# Fitting a nanobody to a HicB family antitoxin

The target is a type II toxin-antitoxin system HicB family antitoxin from Nitrososphaerota, possibly just one domain of it. The binder is a 120-residue nanobody.

Target sequence: MQPSTVSKKTYQVILDKDENGMIFARCDELHANAEGKTEAEAKNNIKEAIELMVDHLNKDKSFSLKFVHKY

Starting design: EVQLVESGGGVVQPGGSLRLSCAASGFALSDDQMYWYRQAAGIERELIARISSTGRTNYVDSVKGRFTISRDNSENTMYLQMNSLRAEDTGLYYCAKYSDDEEFEISRIWGQGTLVTVSS

Every structure and every shift in binding described here is a computational prediction that no measurement has checked. Residues are numbered sequentially along each chain, without an antibody numbering scheme.

The starting design sits across an acidic helical face and a nearby strand. On the helix, the binder's Gln33 and Tyr35 (CDR1), Tyr37 (framework) and Ser53 (CDR2) share out hydrogen bonds to the target's Glu48, Glu51 and Asp55, while binder Arg50 rests against target Leu52. In CDR3, Tyr98 lies between target Glu51 and Phe63, Ile106 pairs its backbone with the strand at Phe63, and Arg108 forms salt bridges with target Asp55 and Asp60. Each mutant is built on the running best and compared with it.

## 1. Phe104 to Gly, Ser107 to Tyr

Both mutations fall in CDR3, where Phe104 makes a backbone hydrogen bond to target Lys8 and Ser107 rests on target Ser62. The predicted change in binding for this pair is an increase, and it becomes the running best.

Gly104 only grazes target Phe63 and Ser64, Tyr107 only grazes Lys61 and Ser62, and binder Ser99 loses a backbone hydrogen bond to target Lys47. These contacts don't explain the gain, though glycine may let the loop bend more comfortably.

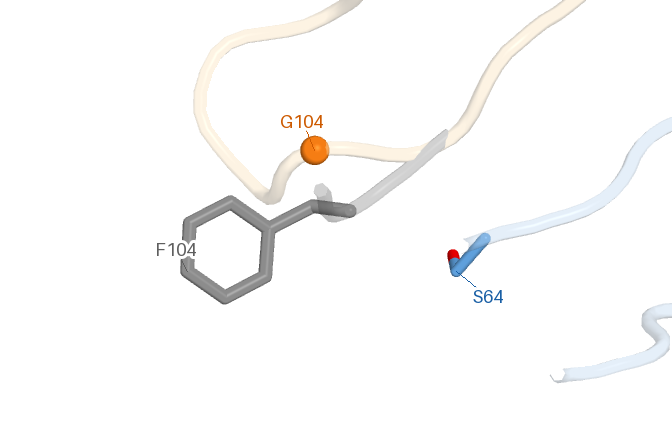
Phe104 to Gly near target Ser64, with the old side chain in gray, the new one in orange and target residues in blue. Only one of the repeated predictions is pictured each time, with dashes for its possible hydrogen bonds; some don't hold up in repeat predictions, and the text doesn't count them.

## 2. Tyr98 to Trp, Glu103 to Asp, Ile106 to Phe

In CDR3, Tyr98 touches target Glu51 and Phe63, Glu103 has no lasting partner, and Ile106 nestles against target Lys47, Phe63 and Leu65. Set against the running best, this mutant is predicted to bind more weakly.

Phe106 keeps the isoleucine's contacts. Trp98 additionally reaches target Val54, Asp55 and Lys61 and hydrogen-bonds to Asp55, while binder Tyr37 stops packing against that aspartate. Two larger rings may crowd this version of the interface.

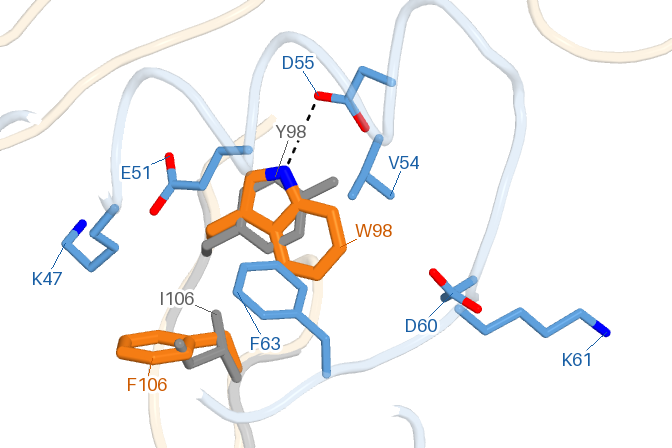
Tyr98 to Trp and Ile106 to Phe among target Lys47, Glu51, Asp55 and Phe63.

## 3. Tyr98 to Trp, Ile106 to Phe

The same two residues, both touching target Phe63, change again while Glu103 stays. Were the binder to take on this pair, the expected result would be a loss of binding.

The rings make the same contacts as in the previous mutant. Binder Tyr35 gains a hydrogen bond to target Asp55, and Arg108 gains one to the backbone of target Asp60, yet neither rescues the design. The loss evidently doesn't require Asp103, but neither ring can be blamed individually.

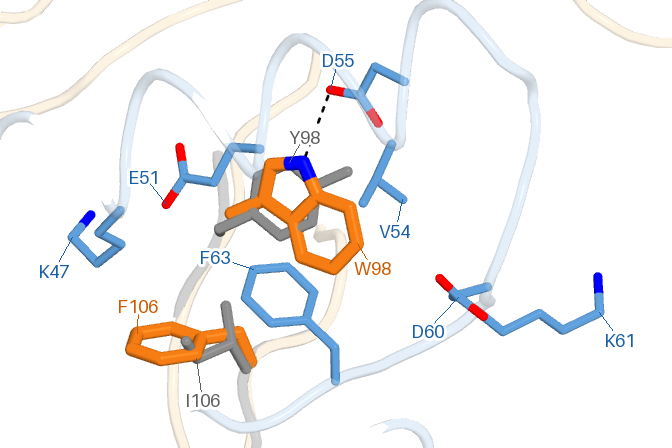
Tyr98 to Trp and Ile106 to Phe with target Glu51, Asp55, Asp60 and Phe63.

## 4. Tyr35 to Gln, Arg50 to Leu

On the helix side, Tyr35 hydrogen-bonds to target Glu51, and Arg50 of CDR2 lies against target Leu52. Against the target, this form is predicted to perform far worse than the running best.

No reliable bound arrangement emerges, so there are no new contacts to read. Glutamine may fall short of Glu51, and leucine, though a natural neighbor for Leu52, removes a positive charge beside an acidic surface.

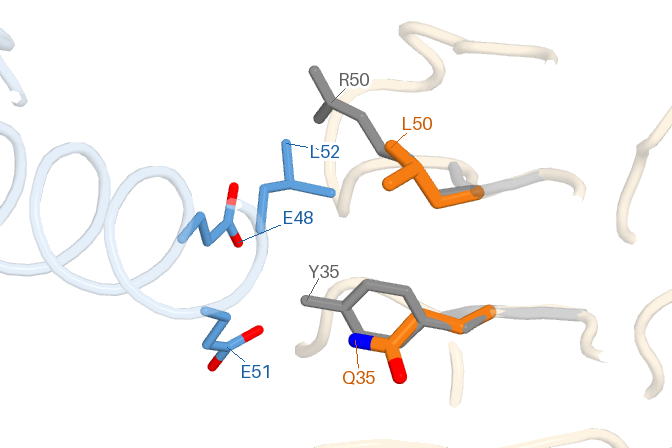
Tyr35 to Gln and Arg50 to Leu, laid onto the earlier pose beside target Glu48, Glu51 and Leu52.

## 5. Gln33 to Tyr, Arg50 to Phe

Gln33 hydrogen-bonds to target Glu51 and the backbone of Glu48. Here both it and Arg50, the neighbor of target Leu52, become aromatic. In summary, the prediction is a large setback.

This mutant cannot be placed on the target with confidence. Rigid rings probably substitute poorly for flexible polar side chains here, although either mutation could be responsible.

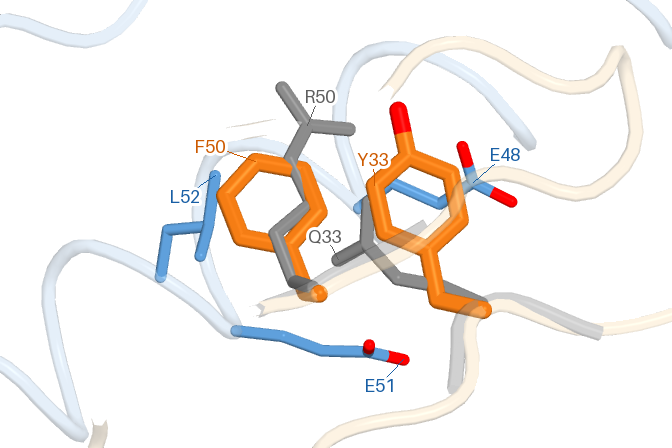
Gln33 to Tyr and Arg50 to Phe, overlaid on the earlier pose with target Glu48, Glu51 and Leu52.

## 6. Arg50 to Leu, Tyr98 to Arg

This mutant removes the arginine beside target Leu52 and adds one where Tyr98 meets target Glu51 and Phe63. The computed binding outcome, relative to the running best, is a heavy loss.

The bound position is again uncertain. Net charge is unchanged, which suggests that the location and shape of these side chains matter beyond their total charge.

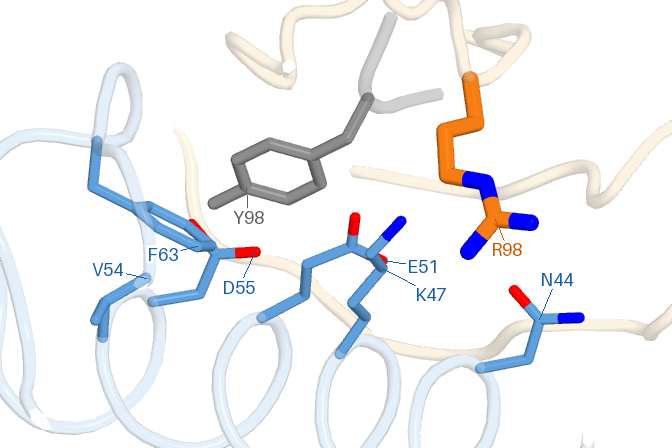
Tyr98 to Arg with target Lys47, Glu51, Asp55 and Phe63.

## 7. Arg50 to Leu, Gly104 to Asn

The swap beside target Leu52 now accompanies a mutation at Gly104, which only brushes target Phe63 and Ser64. The modelled change in binding is a steep decrease.

No trustworthy complex results. Every mutant lacking Arg50 has behaved this way despite different accompanying mutations, so the arginine is the likely common cause, though it is not changed alone.

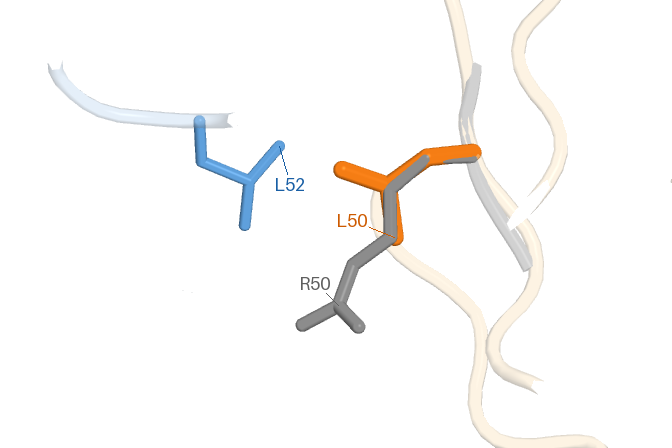
Arg50 to Leu, laid onto the earlier pose next to target Leu52.

## 8. Glu105 to Thr, Tyr107 to Gln

In CDR3, Glu105 leans on target Lys8 and Ser62 and hydrogen-bonds to the serine, while Tyr107 skims Lys61 and Ser62. Side by side, this mutant and the running best are predicted to bind about equally, so the running best stays.

Thr105 touches and hydrogen-bonds to target Lys8, and Gln107 settles against Ser62. One set of modest polar contacts seems to replace another.

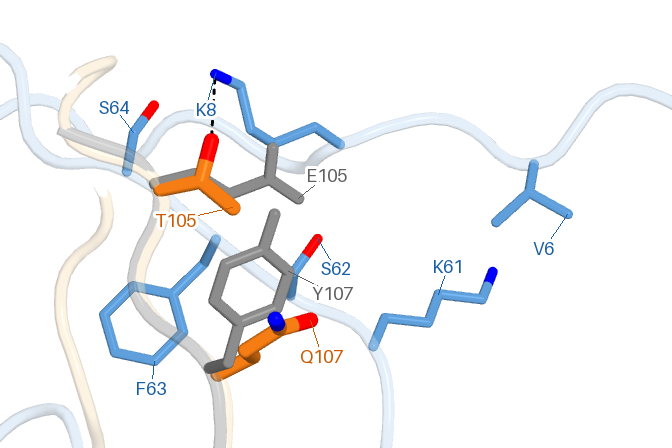
Glu105 to Thr and Tyr107 to Gln near target Lys8, Lys61 and Ser62.

## 9. Glu105 to Val, Ile106 to Phe, Tyr107 to Arg

Three neighbors change together: Glu105 by target Lys8 and Ser62, Ile106 against Lys47, Phe63 and Leu65, and Tyr107 at the edge of Lys61 and Ser62. Were the binder to adopt all three, the predicted result would be improved binding. This is the new running best.

Val105 touches target Lys8, Phe106 lies against Lys47 and Phe63 with the backbone pairing intact, and Arg107 rests on Ser62. Dropping an acid and adding a base may suit this acidic site, and the ring may fit well against Phe63, but the credit can't be divided.

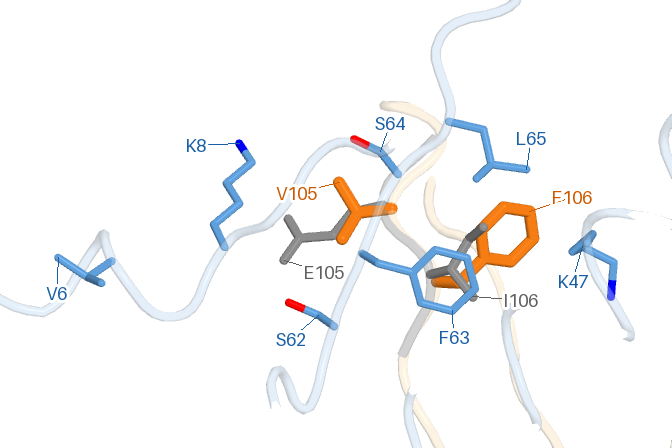
Ile106 to Phe and Glu105 to Val with target Lys8, Lys47, Phe63 and Leu65.

## 10. Tyr35 to Arg, Ser52 to Lys

Tyr35 hydrogen-bonds to target Glu51, and Ser52 of CDR2 just reaches target Glu48. Against the target, this more positive form is expected to perform far worse than the running best.

Arg35 forms salt bridges with target Glu51 and Asp55, while Lys52 still hardly meets Glu48. Binder Tyr98 gains a hydrogen bond to Asp55 as Tyr37 loses its packing there. Burying charges means stripping away their water, a cost these salt bridges may not repay.

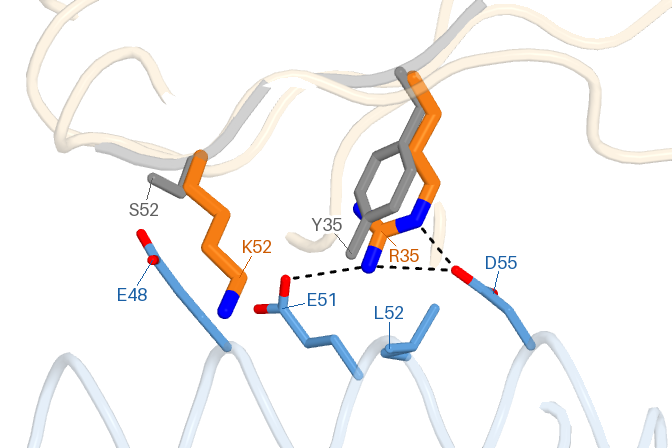
Tyr35 to Arg and Ser52 to Lys facing target Glu48, Glu51 and Asp55.

## 11. Tyr98 to Trp, Glu102 to Asp, Arg107 to Tyr

Within CDR3, Tyr98 contacts target Glu51 and Phe63, Glu102 has no stable contact, and Arg107 rests on target Ser62. The computed verdict is a setback.

Trp98 again spreads out and hydrogen-bonds to target Asp55, as does binder Tyr35, and binder Glu44 bonds to target Asn58. Tyr107 makes only glancing contact. Rearrangement around Asp55 or the lost positive charge could outweigh the added bonds.

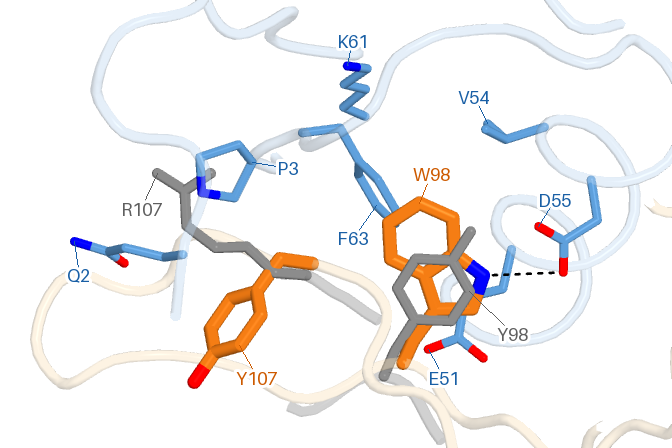
Tyr98 to Trp and Arg107 to Tyr with target Glu51, Asp55, Lys61 and Phe63.

## 12. Gln33 to Tyr, Val105 to Leu, Phe106 to Gln

Gln33 bonds to target Glu48 and Glu51, Val105 touches target Lys8, and Phe106 covers target Lys47 and Phe63. With the running best as the reference, the predicted outcome is a large loss.

The mutant has no dependable placement. It may disturb the helix and strand contacts at once, and Tyr33 also appeared in an earlier mutant that could not be placed.

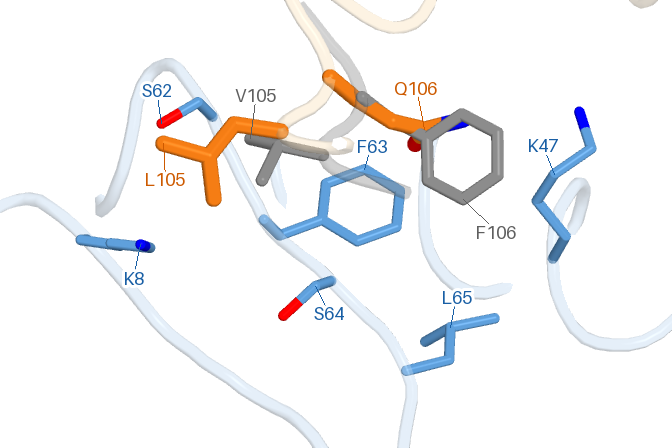
Phe106 to Gln and Val105 to Leu, overlaid on the earlier pose with target Lys8, Lys47 and Phe63.

## 13. Ala28 to Thr, Glu103 to Asp, Arg107 to Tyr

Ala28 in CDR1 and Glu103 in CDR3 make no lasting contact, whereas Arg107 lies on target Ser62. The predicted change in binding is essentially none, and the running best stands.

Thr28 and Asp103 remain unengaged, and Tyr107 just brushes Ser62. Position 107 appears tolerant, which makes its charge a less likely explanation for earlier results.

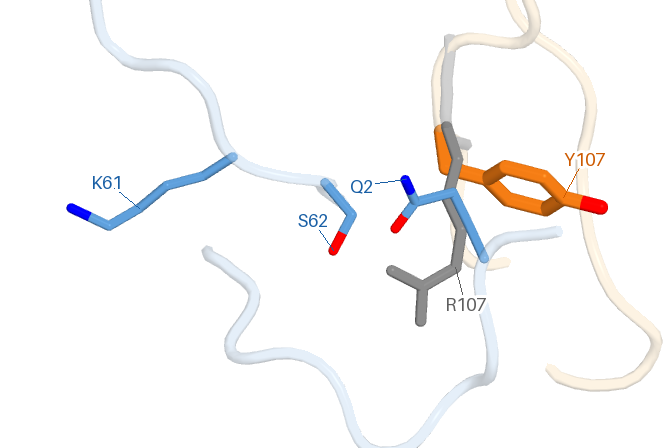
Arg107 to Tyr near target Gln2, Lys61 and Ser62.

## 14. Tyr98 to Trp, Val105 to Ile, Phe106 to Gln

Tyr98 and Phe106 both press on target Phe63, with Phe106 also covering Lys47, and Val105 touches target Lys8. Compared with the running best, this mutant is modelled as binding much more weakly.

Ile105 keeps the Lys8 contact, and Trp98 again bonds to target Asp55. Gln106 holds on to Phe63, backbone pairing included, but leaves Lys47. Both mutants with Gln106 fare very poorly, suggesting that this position needs a hydrophobic side chain.

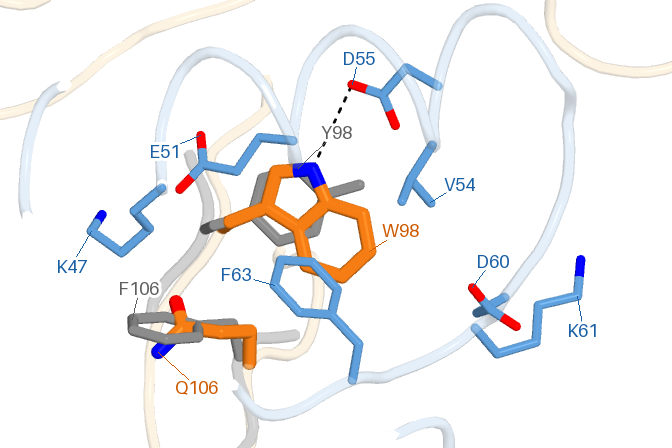
Tyr98 to Trp and Phe106 to Gln among target Lys47, Glu51, Asp55 and Phe63.

## 15. Thr54 to Ser, Tyr98 to Trp

Binder Thr54 in CDR2 has no steady partner, and Tyr98 sits against target Glu51 and Phe63. Were the binder to take on both mutations, the computed result would be an improvement in binding. Both are carried into the running best.

Ser54 remains unengaged. Trp98 packs against target Glu51, Val54, Lys61 and Phe63, but this time leaves Asp55 alone. Every earlier Trp98 mutant engaged that aspartate and lost ground, so the larger ring may help when it spares the polar network there. An indirect contribution from Ser54 can't be excluded.

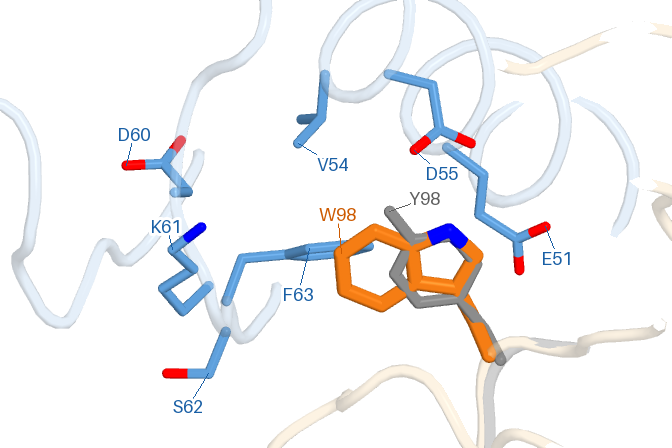
Tyr98 to Trp with target Glu51, Val54, Asp55, Lys61 and Phe63.

## 16. Ala28 to Thr, Asp32 to Tyr, Glu103 to Asp

Asp32 in CDR1 lightly touches target Glu48, while Ala28 and Glu103 have no regular contact. Against the target, this form is predicted to perform worse than the running best, so it is set aside.

Tyr32 still only skims Glu48, Thr28 and Asp103 find no partners, and binder Gly104 gains a backbone hydrogen bond to target Ser64. The contacts don't account for the loss.

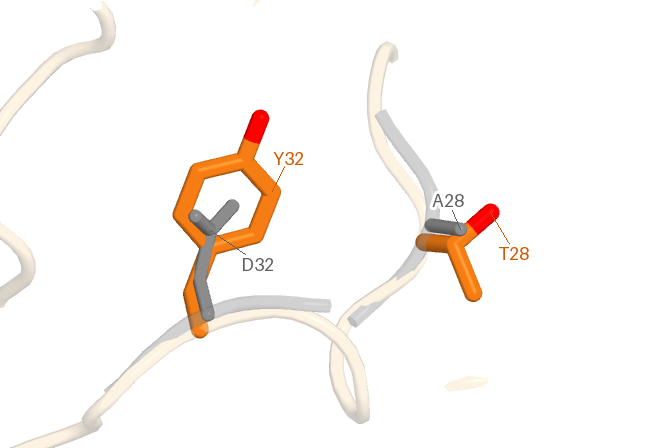
Asp32 to Tyr and Ala28 to Thr, with no target residue near enough to draw.

## The overall best design

Mutant 15 is the best overall and is predicted to bind far better than the start, with a confidently modelled interface. It carries Thr54 to Ser, Tyr98 to Trp, Phe104 to Gly, Glu105 to Val, Ile106 to Phe and Ser107 to Arg.

Final design: EVQLVESGGGVVQPGGSLRLSCAASGFALSDDQMYWYRQAAGIERELIARISSSGRTNYVDSVKGRFTISRDNSENTMYLQMNSLRAEDTGLYYCAKWSDDEEGVFRRIWGQGTLVTVSS

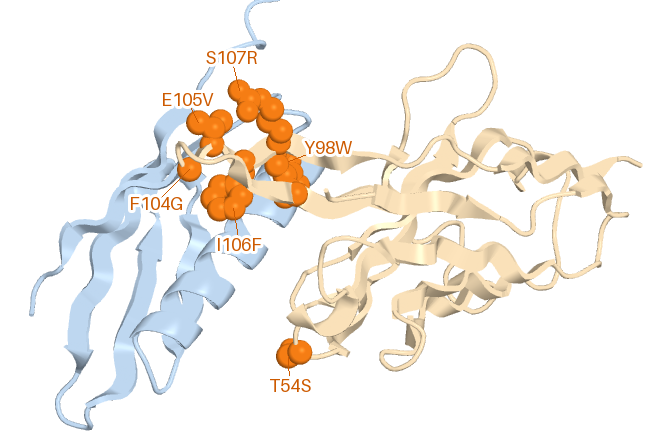
The whole final complex, with the target in pale blue, the binder in pale orange and side chains that differ from the start as orange spheres.

## What this target wants from a binder

Along the helix, the predictions favor keeping the original polar set: binder Gln33, Tyr35, Tyr37 and Ser53 hydrogen-bonding to the target's acids, Arg50 against target Leu52, and Arg108 paired with target Asp55.

Around target Phe63, they favor hydrophobic packing from CDR3. That means Phe or Ile at binder position 106, with its backbone paired to the strand, and an aromatic ring at 98, where Trp comes out ahead only when it stays off Asp55. The best design has Gly at 104, while 105 and 107 accept varied side chains.

The predictions argue against replacing Arg50, putting Tyr at 33 or Gln at 106, or swapping out Tyr35, even for a residue that forms salt bridges, though each warning comes from combined mutations. They favor a snug CDR3 that leaves the helix network intact over simply adding more contacts.